Target, ribosomal protein S6 from Prymnesiophyceae: MERDLELYEILYLVDPNFSEKELDAKINFYRDFLTQLGSQVMLQNRGKRNLSYSIKGFENATYIQMLYVGNQKLVKNLNLALGRDNTILRHLTTKIRNPPQNIY

Starting nanobody, numbered sequentially along the chain: QVQLQESGGGLVQPGGSLRLSCAASGSISRIYIMGWYRQAPGKQREQVATITASDLTNYADSVKGRFTISRDNAKNTVYLQMNSLKPEDTAVYYCNALYQDPGGLIGKSWGQGTQVTVSS

Co-folded model of the target and the binder:
Amino acid sequence: MERDLELYEILYLVDPNFSEKELDAKINFYRDFLTQLGSQVMLQNRGKRNLSYSIKGFENATYIQMLYVGNQKLVKNLNLALGRDNTILRHLTTKIRNPPQNIY
Amino acid sequence: QVQLQESGGGLVQPGGSLRLSCAASGSISRIYIMGWYRQAPGKQREQVATITASDLTNYADSVKGRFTISRDNAKNTVYLQMNSLKPEDTAVYYCNALYQDPGGLIGKSWGQGTQVTVSS
């Protein structure tokens, strides 16, 4: 059934001027994106942090991290959604090759 | 706001087939995921099948091999082909969409549901 499942990390940077309510809605949207496609997700809000360079006119951003299980199709679909969202300043996905044994 | 209209429900005998449709309308820039959920009396609503704009799908174990989700991008419509229906498939079936409106905000909408009844 599921082939080539890997552990991925997605780090995405959200408009720092979102209220708590707006930020929660954004976080839940992308978590739901993954879980509705059968993924298991661990999420951490890393909070606001200064940027080394201005991005879309912002000097800081809210950093959201998700670890999730998926295949290349899921990664591509999530990245496409994040890239089309103007309130996502940047996103970066990395594959985790030697994950901690209990993350699965 | 996005409105979802389900159709295609009805009464069918065990082993029969039905095809559900759900059309999305309203202020839509993009639909990311559409899907079908169901709720039987006295039970919690459960996910049945979901599909992305790129045809990535997910099915509940209880319907794999019997149900097929598909979509028509030009019509903003999702379909659920339900084959080999069983009495335990009896439920109200709801359509759901995760979408982006023209202002760039994300949203989620539910339809009002369509009844599917499988009985001899």
């Amino acid at each position: 059934m599921e082939r080539d499942l890997e552990l991925y990390e997605i780090l995405y940077l959200v408009d720092p001027n979102f209220s708590e309510k707006e930020l929660d809605a954004k976080i839940n949207f992308y978590r739901d994106f993954l879980t509705q496609l059968g993924s298991q997700v661990m999420l951490q809000n890393r909070g606001k942090r200064n940027l080394s360079y201005s991005i879309k006119g912002f000097e800081n951003a809210t950093y959201i991290q998700m670890l999730y299980v998926g295949n290349q199709k899921l990664v591509k679909n999530l990245n496409l959604a994040l890239g089309r969202d103007n309130t996502i300043l940047r996103h970066l996905t990395t594959k985790i090759r030697n994950p901690p044994q209990n993350i699965y | 706001q996005v409105q979802l209209q389900e159709s295609g429900g009805g009464l069918v005998q065990p082993g029969g087939s039905l095809r559900l449709s759900c059309a999305a309308s309203g202020s839509i820039s993009r639909i990311y995921i559409m899907g079908w959920y169901r709720q039987a009396p006295g039970k919690q609503r459960e996910q049945v099948a979901t599909i992305t704009a790129s045809d990535l799908t997910n099915y509940a174990d209880s319907v794999k091999g019997r149900f097929t989700i598909s979509r028509d991008n030009a019509k903003n419509t999702v379909y659920l082909q339900m084959n080999s229906l069983k009495p335990e498939d009896t439920a109200v079936y709801y359509c759901n969409a995760l979408y982006q409106d023209p202002g760039g905000l994300i949203g989620k909408s539910w339809g009002q549901g369509t009844q599917v009844t499988v009985s001899s």

All structures and binding effects described here come from computation, not experiment.

## Candidate 1

Binder Arg30, in CDR1, lies against the target's Arg84. What does p.Arg30Tyr do to the starting design?

Result: Predicted affinity is higher, and this design becomes the baseline. Tyr30 still rests on Arg84, and binder Thr50 gains packing against target Gln36. The likely benefit is relief of repulsion between two positive charges.

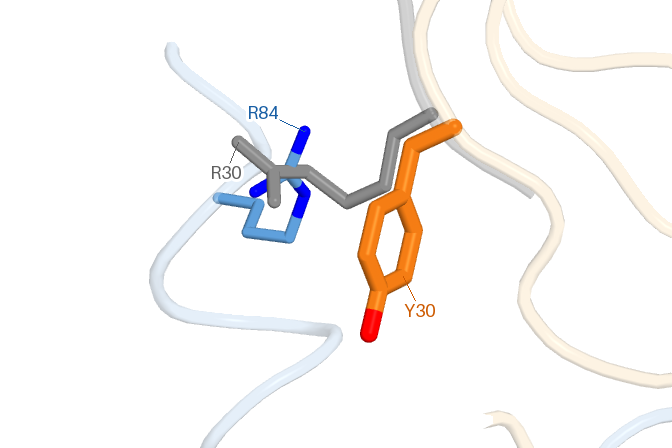
The p.Arg30Tyr site beside target Arg84, with the old side chain gray, the new one orange and the target blue. Here and below, any dashes link polar atoms that lie close in one sampled model; the text follows the consensus of the predictions, so the two can differ.

## Candidate 2

Binder Tyr32, in CDR1, touches target Phe29, Phe33, Ala81 and Arg84, while Gly107 in CDR3 grazes Phe29. How does p.Tyr32Trp + p.Gly107Asp compare with the baseline?

Result: It is a poorer predicted binder and is dropped. Trp32 exchanges target Phe29 for Leu80, Asp107 finds no lasting partner, and target Gln36 loses its packing with binder Thr50 and hydrogen bond with binder Asn96. Either substitution could be responsible.

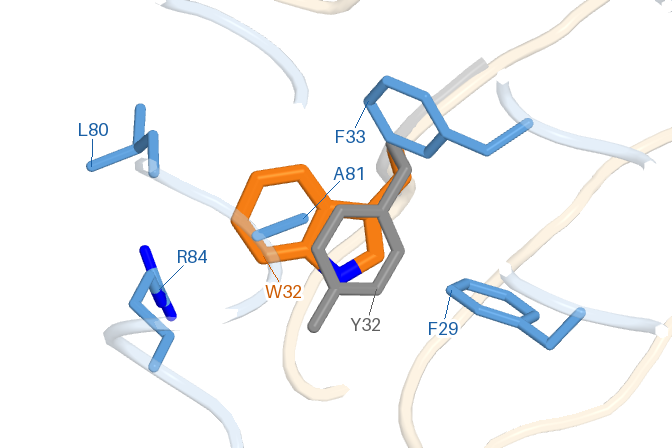
The p.Tyr32Trp site with target Phe29, Phe33, Leu80, Ala81 and Arg84.

## Candidate 3

Binder Gly107 only brushes target Phe29. What follows from p.Gly107Leu alone?

Result: Predicted affinity is far lower, so glycine stays. The complex cannot be modelled reliably, leaving no contacts to interpret. The loop may need glycine's small size or backbone freedom.

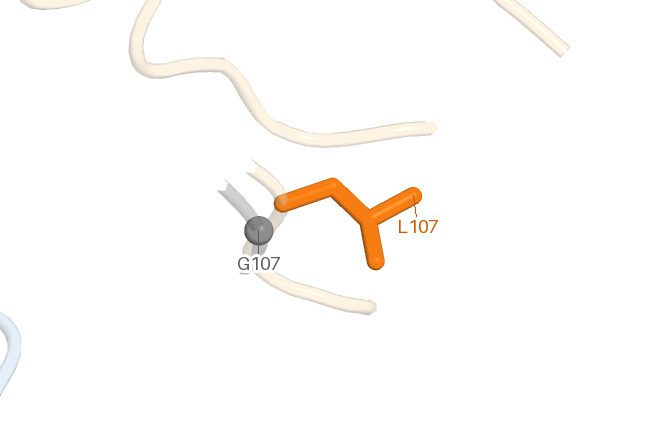
The p.Gly107Leu site, with no target residue near enough to draw.

## Candidate 4

In CDR2, binder Ser54 hydrogen-bonds to target Asn77. What is the effect of p.Ser54Asp?

Result: The modelled interface improves greatly, and Asp54 joins Tyr30 in the baseline. A salt bridge to target Lys76 replaces the hydrogen bond. A negative charge probably suits this stretch of the target, which also carries Lys73 and Arg84.

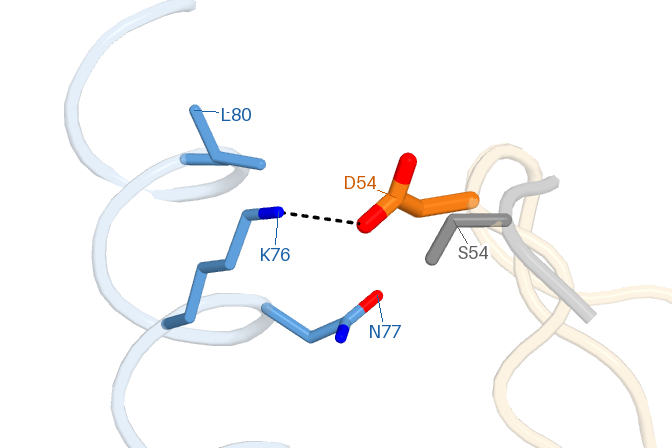
The p.Ser54Asp site with target Lys76, Asn77 and Leu80.

## Candidate 5

Binder Leu56, in CDR2, nestles against target Leu37, Lys73, Leu74 and Asn77. How does p.Leu56Ala fare?

Result: Predicted affinity is about the same, and the baseline stands. Ala56 reaches only Lys73, and other contacts lapse, including binder Thr52's hydrogen bond to Asn77. New hydrogen bonds from binder Ser29 and Tyr32 to target Arg84 may compensate.

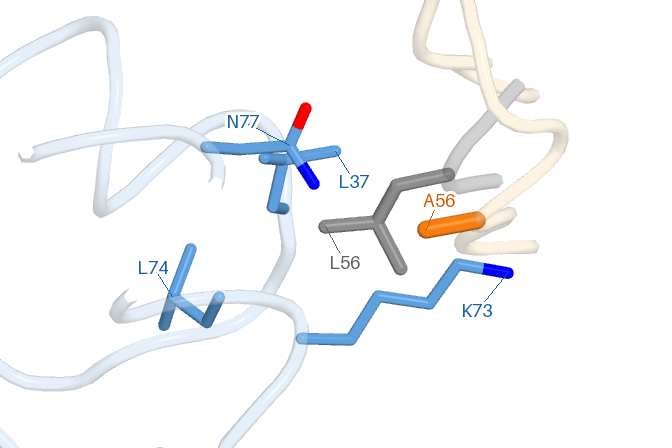
The p.Leu56Ala site with target Leu37, Lys73, Leu74 and Asn77.

## Candidate 6

Binder Thr52, in CDR2, touches target Leu37 and Asn77, hydrogen-bonding to the latter. What happens with p.Thr52Tyr?

Result: This is expected to be a much weaker binder, so threonine stays. Tyr52 contacts target Phe33, Leu37, Leu74 and Asn77 and hydrogen-bonds to the backbone of the first two. However, the Asn77 hydrogen bond disappears, and binder Ile33, Gln47 and Leu56 each lose packing. The large ring may win its contacts at its neighbours' expense.

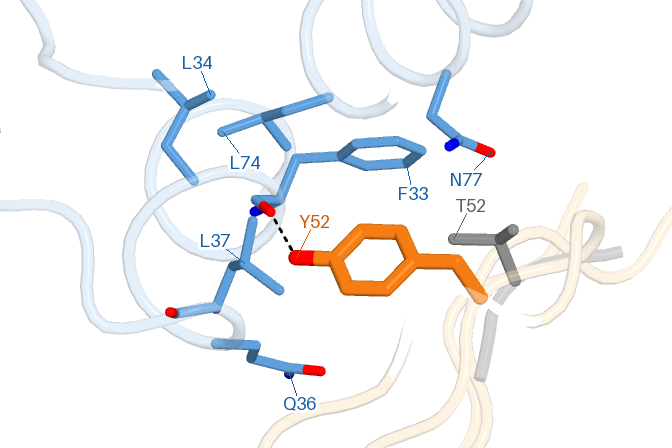
The p.Thr52Tyr site with target Phe33, Leu34, Gln36, Leu37, Leu74 and Asn77.

## Candidate 7

Binder Tyr32 sits against target Phe29, Phe33 and Ala81, and binder Asn58, in CDR2, against target Leu37. What does p.Tyr32Ile + p.Asn58Ala do?

Result: The pair is expected to reduce affinity sharply and is discarded. No dependable binding geometry emerges. Both side chains shrink and might give up packing, but their effects cannot be separated.

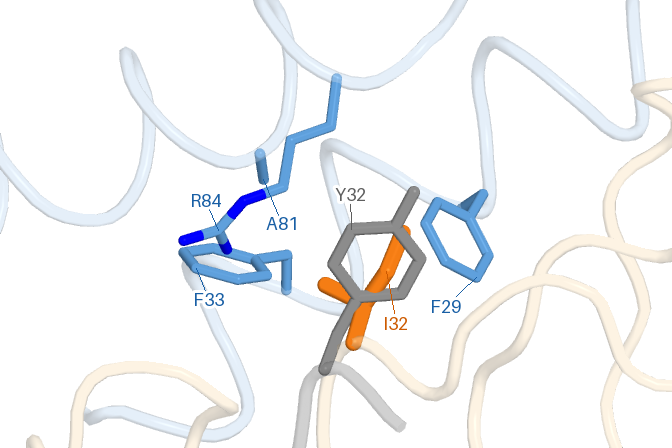
The p.Tyr32Ile site with target Phe29, Phe33, Ala81 and Arg84.

## Candidate 8

Binder Tyr30 leans on target Arg84. How does p.Tyr30Ile compare?

Result: It is a comparable predicted binder, and Tyr30 is retained. Ile30 also touches Arg84, while packing elsewhere shows both gains and losses. An aromatic ring seems unnecessary here, consistent with the earlier benefit coming from removal of arginine.

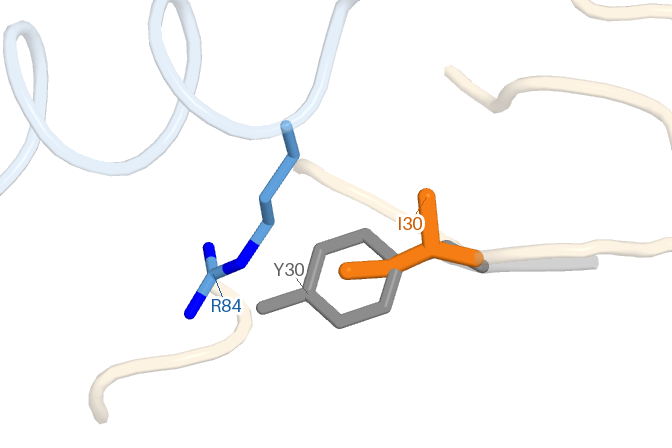
The p.Tyr30Ile site beside target Arg84.

## Candidate 9

Binder Thr52 contacts target Leu37 and hydrogen-bonds to Asn77, while binder Gly107 skims target Phe29. What comes of p.Thr52Val + p.Gly107Leu?

Result: Predicted affinity is much lower, and neither substitution is kept. The binder cannot be placed with confidence. Valine lacks threonine's hydrogen-bonding hydroxyl, but Leu107 was already very damaging alone, so valine's own effect remains unknown.

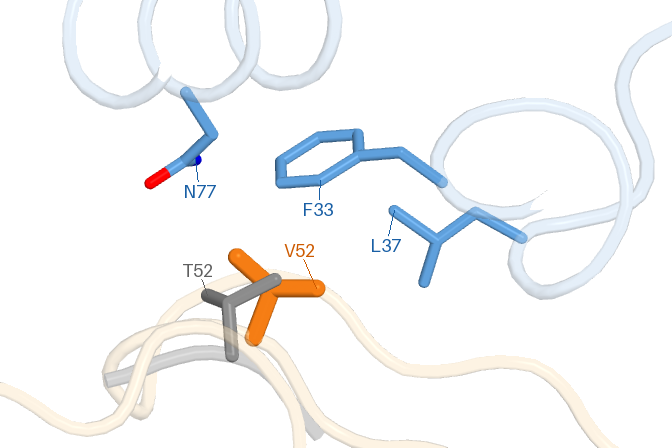
The p.Thr52Val site with target Phe33, Leu37 and Asn77.

## Candidate 10

Binder Gly107 makes only glancing contact with target Phe29. What is the outcome of p.Gly107Val?

Result: The modelled interface deteriorates severely, and the baseline holds. Val107 has no stable target contact. Binder Thr50 and Asn96 lose, respectively, packing and a hydrogen bond with target Gln36, and binder Leu98 leaves target Asp32. A side chain here may disturb how CDR3 sits.

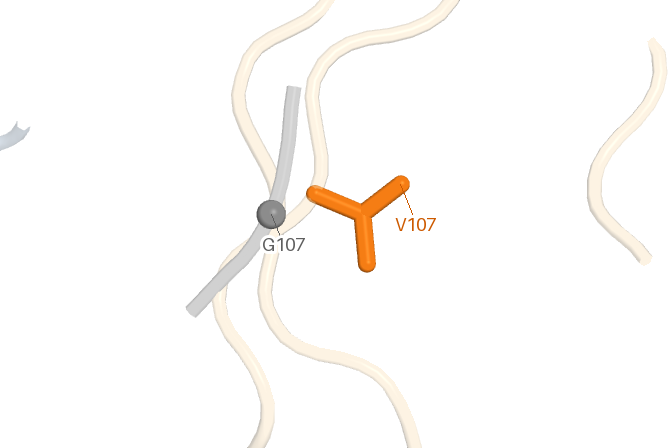
The p.Gly107Val site, with no target residue close enough to show.

## Candidate 11

In CDR1, binder Tyr30 meets target Arg84, and binder Ile33 meets target Phe33 and Leu37. How does p.Tyr30Glu + p.Ile33Phe perform?

Result: It is a far poorer predicted binder and is set aside, with no trustworthy model of the complex. Glutamate could in principle attract Arg84, and phenylalanine might crowd the hydrophobic patch, but neither substitution is tested alone.

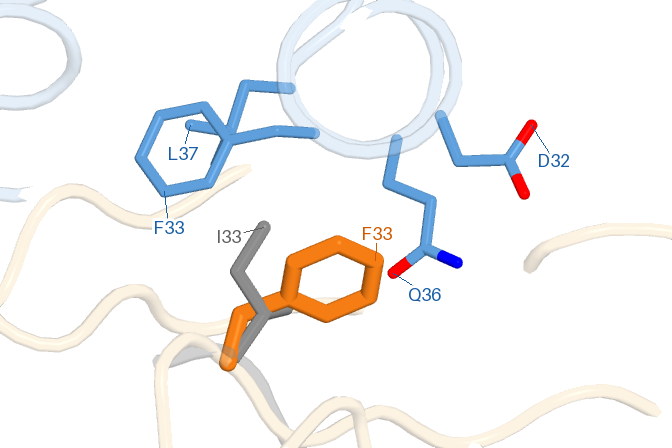
The p.Ile33Phe site, laid onto the earlier design's pose, with target Asp32, Phe33, Gln36 and Leu37.

## Candidate 12

Binder Asn58 rests against target Leu37. What does p.Asn58Ile change?

Result: The substitution is expected to reduce affinity greatly and is not adopted. Ile58 still touches Leu37, but target Gln36 loses packing with binder Gln47 and its backbone hydrogen bond with binder Thr50. A hydrophobic replacement may fit this polar neighbourhood less well than asparagine.

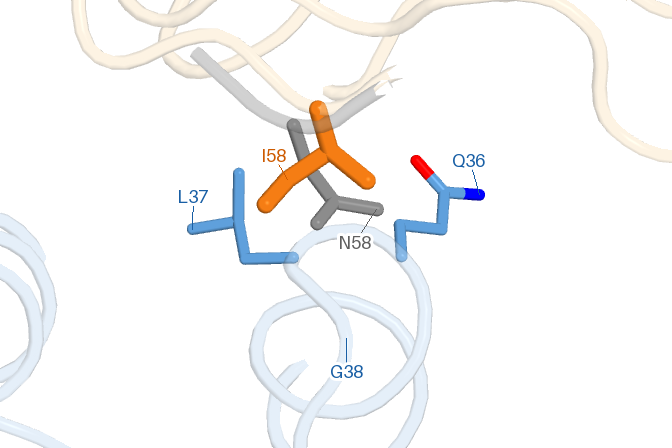
The p.Asn58Ile site with target Gln36, Leu37 and Gly38.

## Candidate 13

Binder Leu98, in CDR3, lies across target Phe29, Asp32 and Gln36. What is the effect of p.Leu98Asn?

Result: Predicted affinity is essentially unchanged, so Leu98 remains. Asn98 keeps the Phe29 contact and hydrogen-bonds to Gln36, while binder Lys108 adds packing against target Asp32. These gains plausibly balance the lost leucine packing.

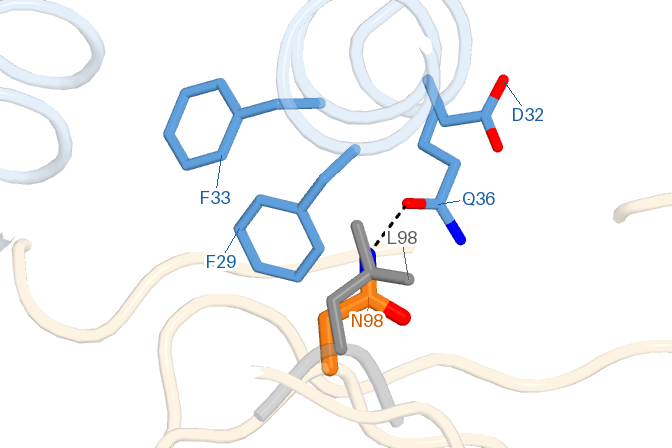
The p.Leu98Asn site with target Phe29, Asp32, Phe33 and Gln36.

## Candidate 14

Binder Leu56 touches target Leu37, Lys73, Leu74 and Asn77. What happens when p.Leu56Ile moves its branch point?

Result: The design is expected to bind about as well, and the baseline is unchanged. Like alanine, Ile56 contacts only Lys73. Binder Thr52 again loses its hydrogen bond as binder Ser29 and Tyr32 gain theirs to target Arg84, suggesting a similar trade.

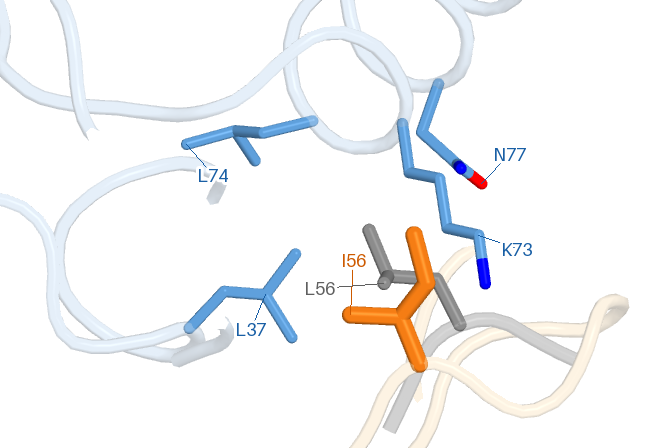
The p.Leu56Ile site with target Leu37, Lys73, Leu74 and Asn77.

## Candidate 15

Binder Asn58 adjoins target Leu37. How does the longer, flexible side chain of p.Asn58Met fare?

Result: A much weaker binder is expected, so asparagine stays. Met58 keeps the Leu37 contact, and binder Thr50 gains one there too. The contacts do not explain the loss, though it echoes the result with isoleucine.

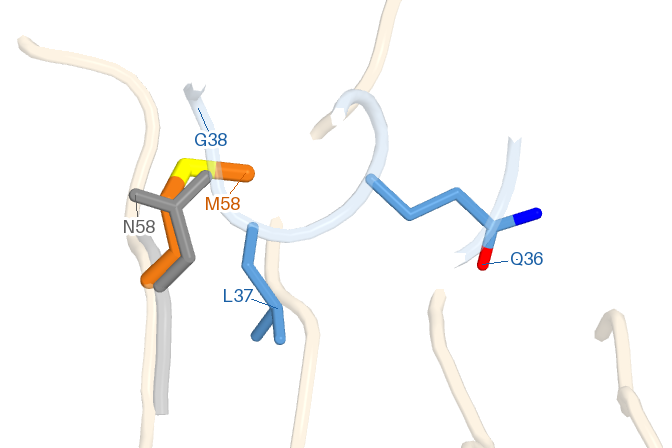
The p.Asn58Met site with target Gln36, Leu37 and Gly38.

## Candidate 16

Binder Tyr32 contacts target Phe29, Phe33 and Ala81, while binder Ile106, in CDR3, contacts target Lys26 and Phe29. What follows from p.Tyr32Asp + p.Ile106Gly?

Result: The pair is expected to enhance affinity, and both substitutions enter the baseline. Binder Asp32 still touches both phenylalanines, whereas Gly106 hardly reaches its former partners. Binder Asp54 gains packing with target Leu80 and a salt bridge to Arg84, and binder Gln100 settles against target Phe29, although target Gln36 loses some contacts. Smaller side chains may let the loops reseat, but neither substitution can be credited alone.

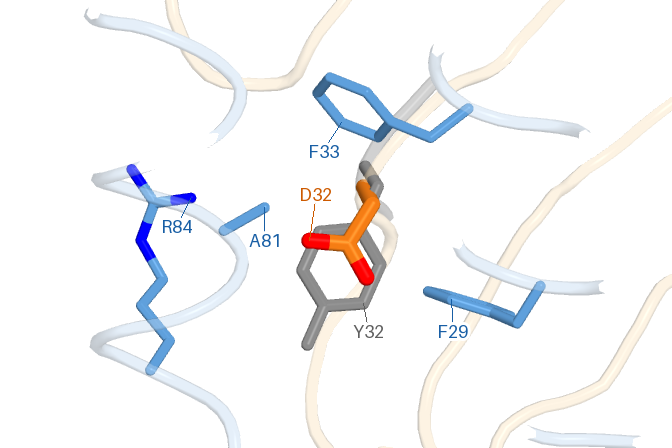
The p.Tyr32Asp site with target Phe29, Phe33, Ala81 and Arg84.

## Candidate 17

Binder Tyr30 now both touches and hydrogen-bonds to target Arg84. What does p.Tyr30Gly do?

Result: Predicted affinity holds roughly level, and the baseline keeps Tyr30. Gly30 makes no persistent target contact, which suggests that the tyrosine's interactions add little overall.

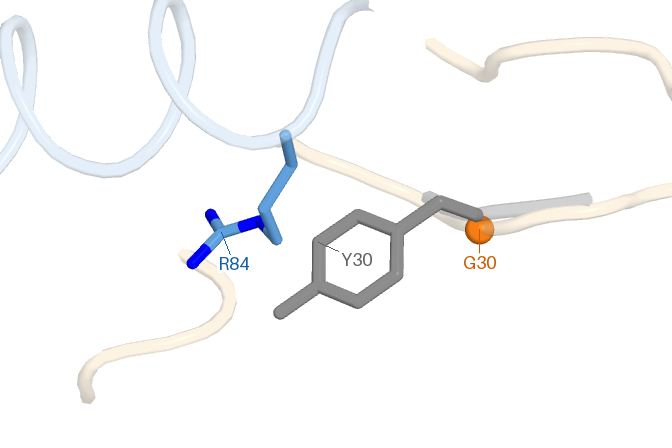
The p.Tyr30Gly site beside target Arg84.

## Candidate 18

In CDR3, binder Leu98 now meets target Phe29, Asp32 and Phe33, while binder Tyr99 just grazes Phe29. How does p.Leu98Ile + p.Tyr99Leu compare?

Result: The modelled interface deteriorates, and the pair is dropped. Ile98 trades target Phe33 for Gln36, and Leu99 remains peripheral. Binder Tyr37 regains a hydrogen bond to Gln36, and binder Lys108 adds packing with target Asp32. These contacts offer no clear explanation, and either substitution could carry the cost.

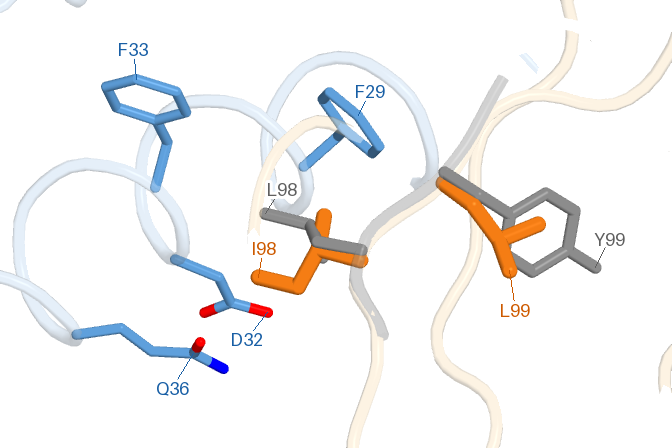
The p.Leu98Ile + p.Tyr99Leu sites with target Phe29, Asp32, Phe33 and Gln36.

## What this target wants

The best design is candidate 16, a far better predicted binder than the start, carrying p.Arg30Tyr + p.Tyr32Asp + p.Ser54Asp + p.Ile106Gly.

Its sequence: QVQLQESGGGLVQPGGSLRLSCAASGSISYIDIMGWYRQAPGKQREQVATITADDLTNYADSVKGRFTISRDNAKNTVYLQMNSLKPEDTAVYYCNALYQDPGGLGGKSWGQGTQVTVSS

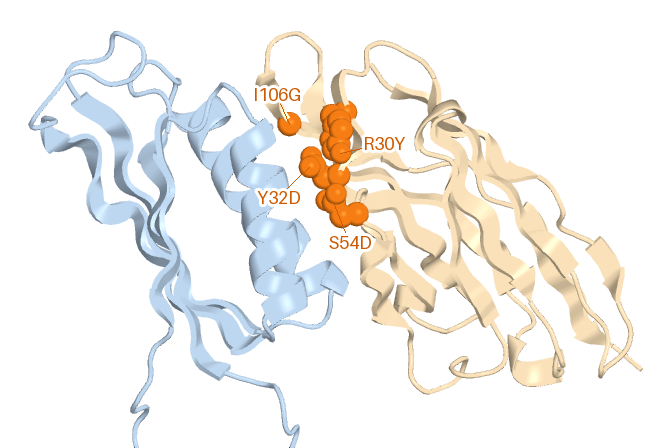
The whole final complex, with the target pale blue, the binder pale orange and side chains that differ from the start as orange spheres.

The predictions favor a binder that covers the target's hydrophobic patch of Phe29, Phe33 and Leu37, here using binder Ile33 and Leu98 with help from Asp32, Thr52, Leu56, Asn58 and Gln100. Polar contacts surround it: binder Gln47, Thr50 and Asn96 hydrogen-bond to target Gln36, and binder Lys108 pairs with target Asp32.

The clearest gain comes from a negative charge at binder position 54, within reach of target Lys76 or Arg84. The predictions also favor keeping small, polar Thr52 and Asn58, along with Gly107. Binder Asp32 and Gly106 are supported only as a pair. There is more latitude at binder position 30 (tyrosine, isoleucine or glycine), 56 (leucine, alanine or isoleucine) and 98 (leucine or asparagine).

They disfavor arginine at binder position 30, a bulky ring at 52, hydrophobic replacements at 58 and added side chains at 107. Against this surface, matching charge and preserving the fit of the loops appear to matter more for predicted affinity than adding bulk.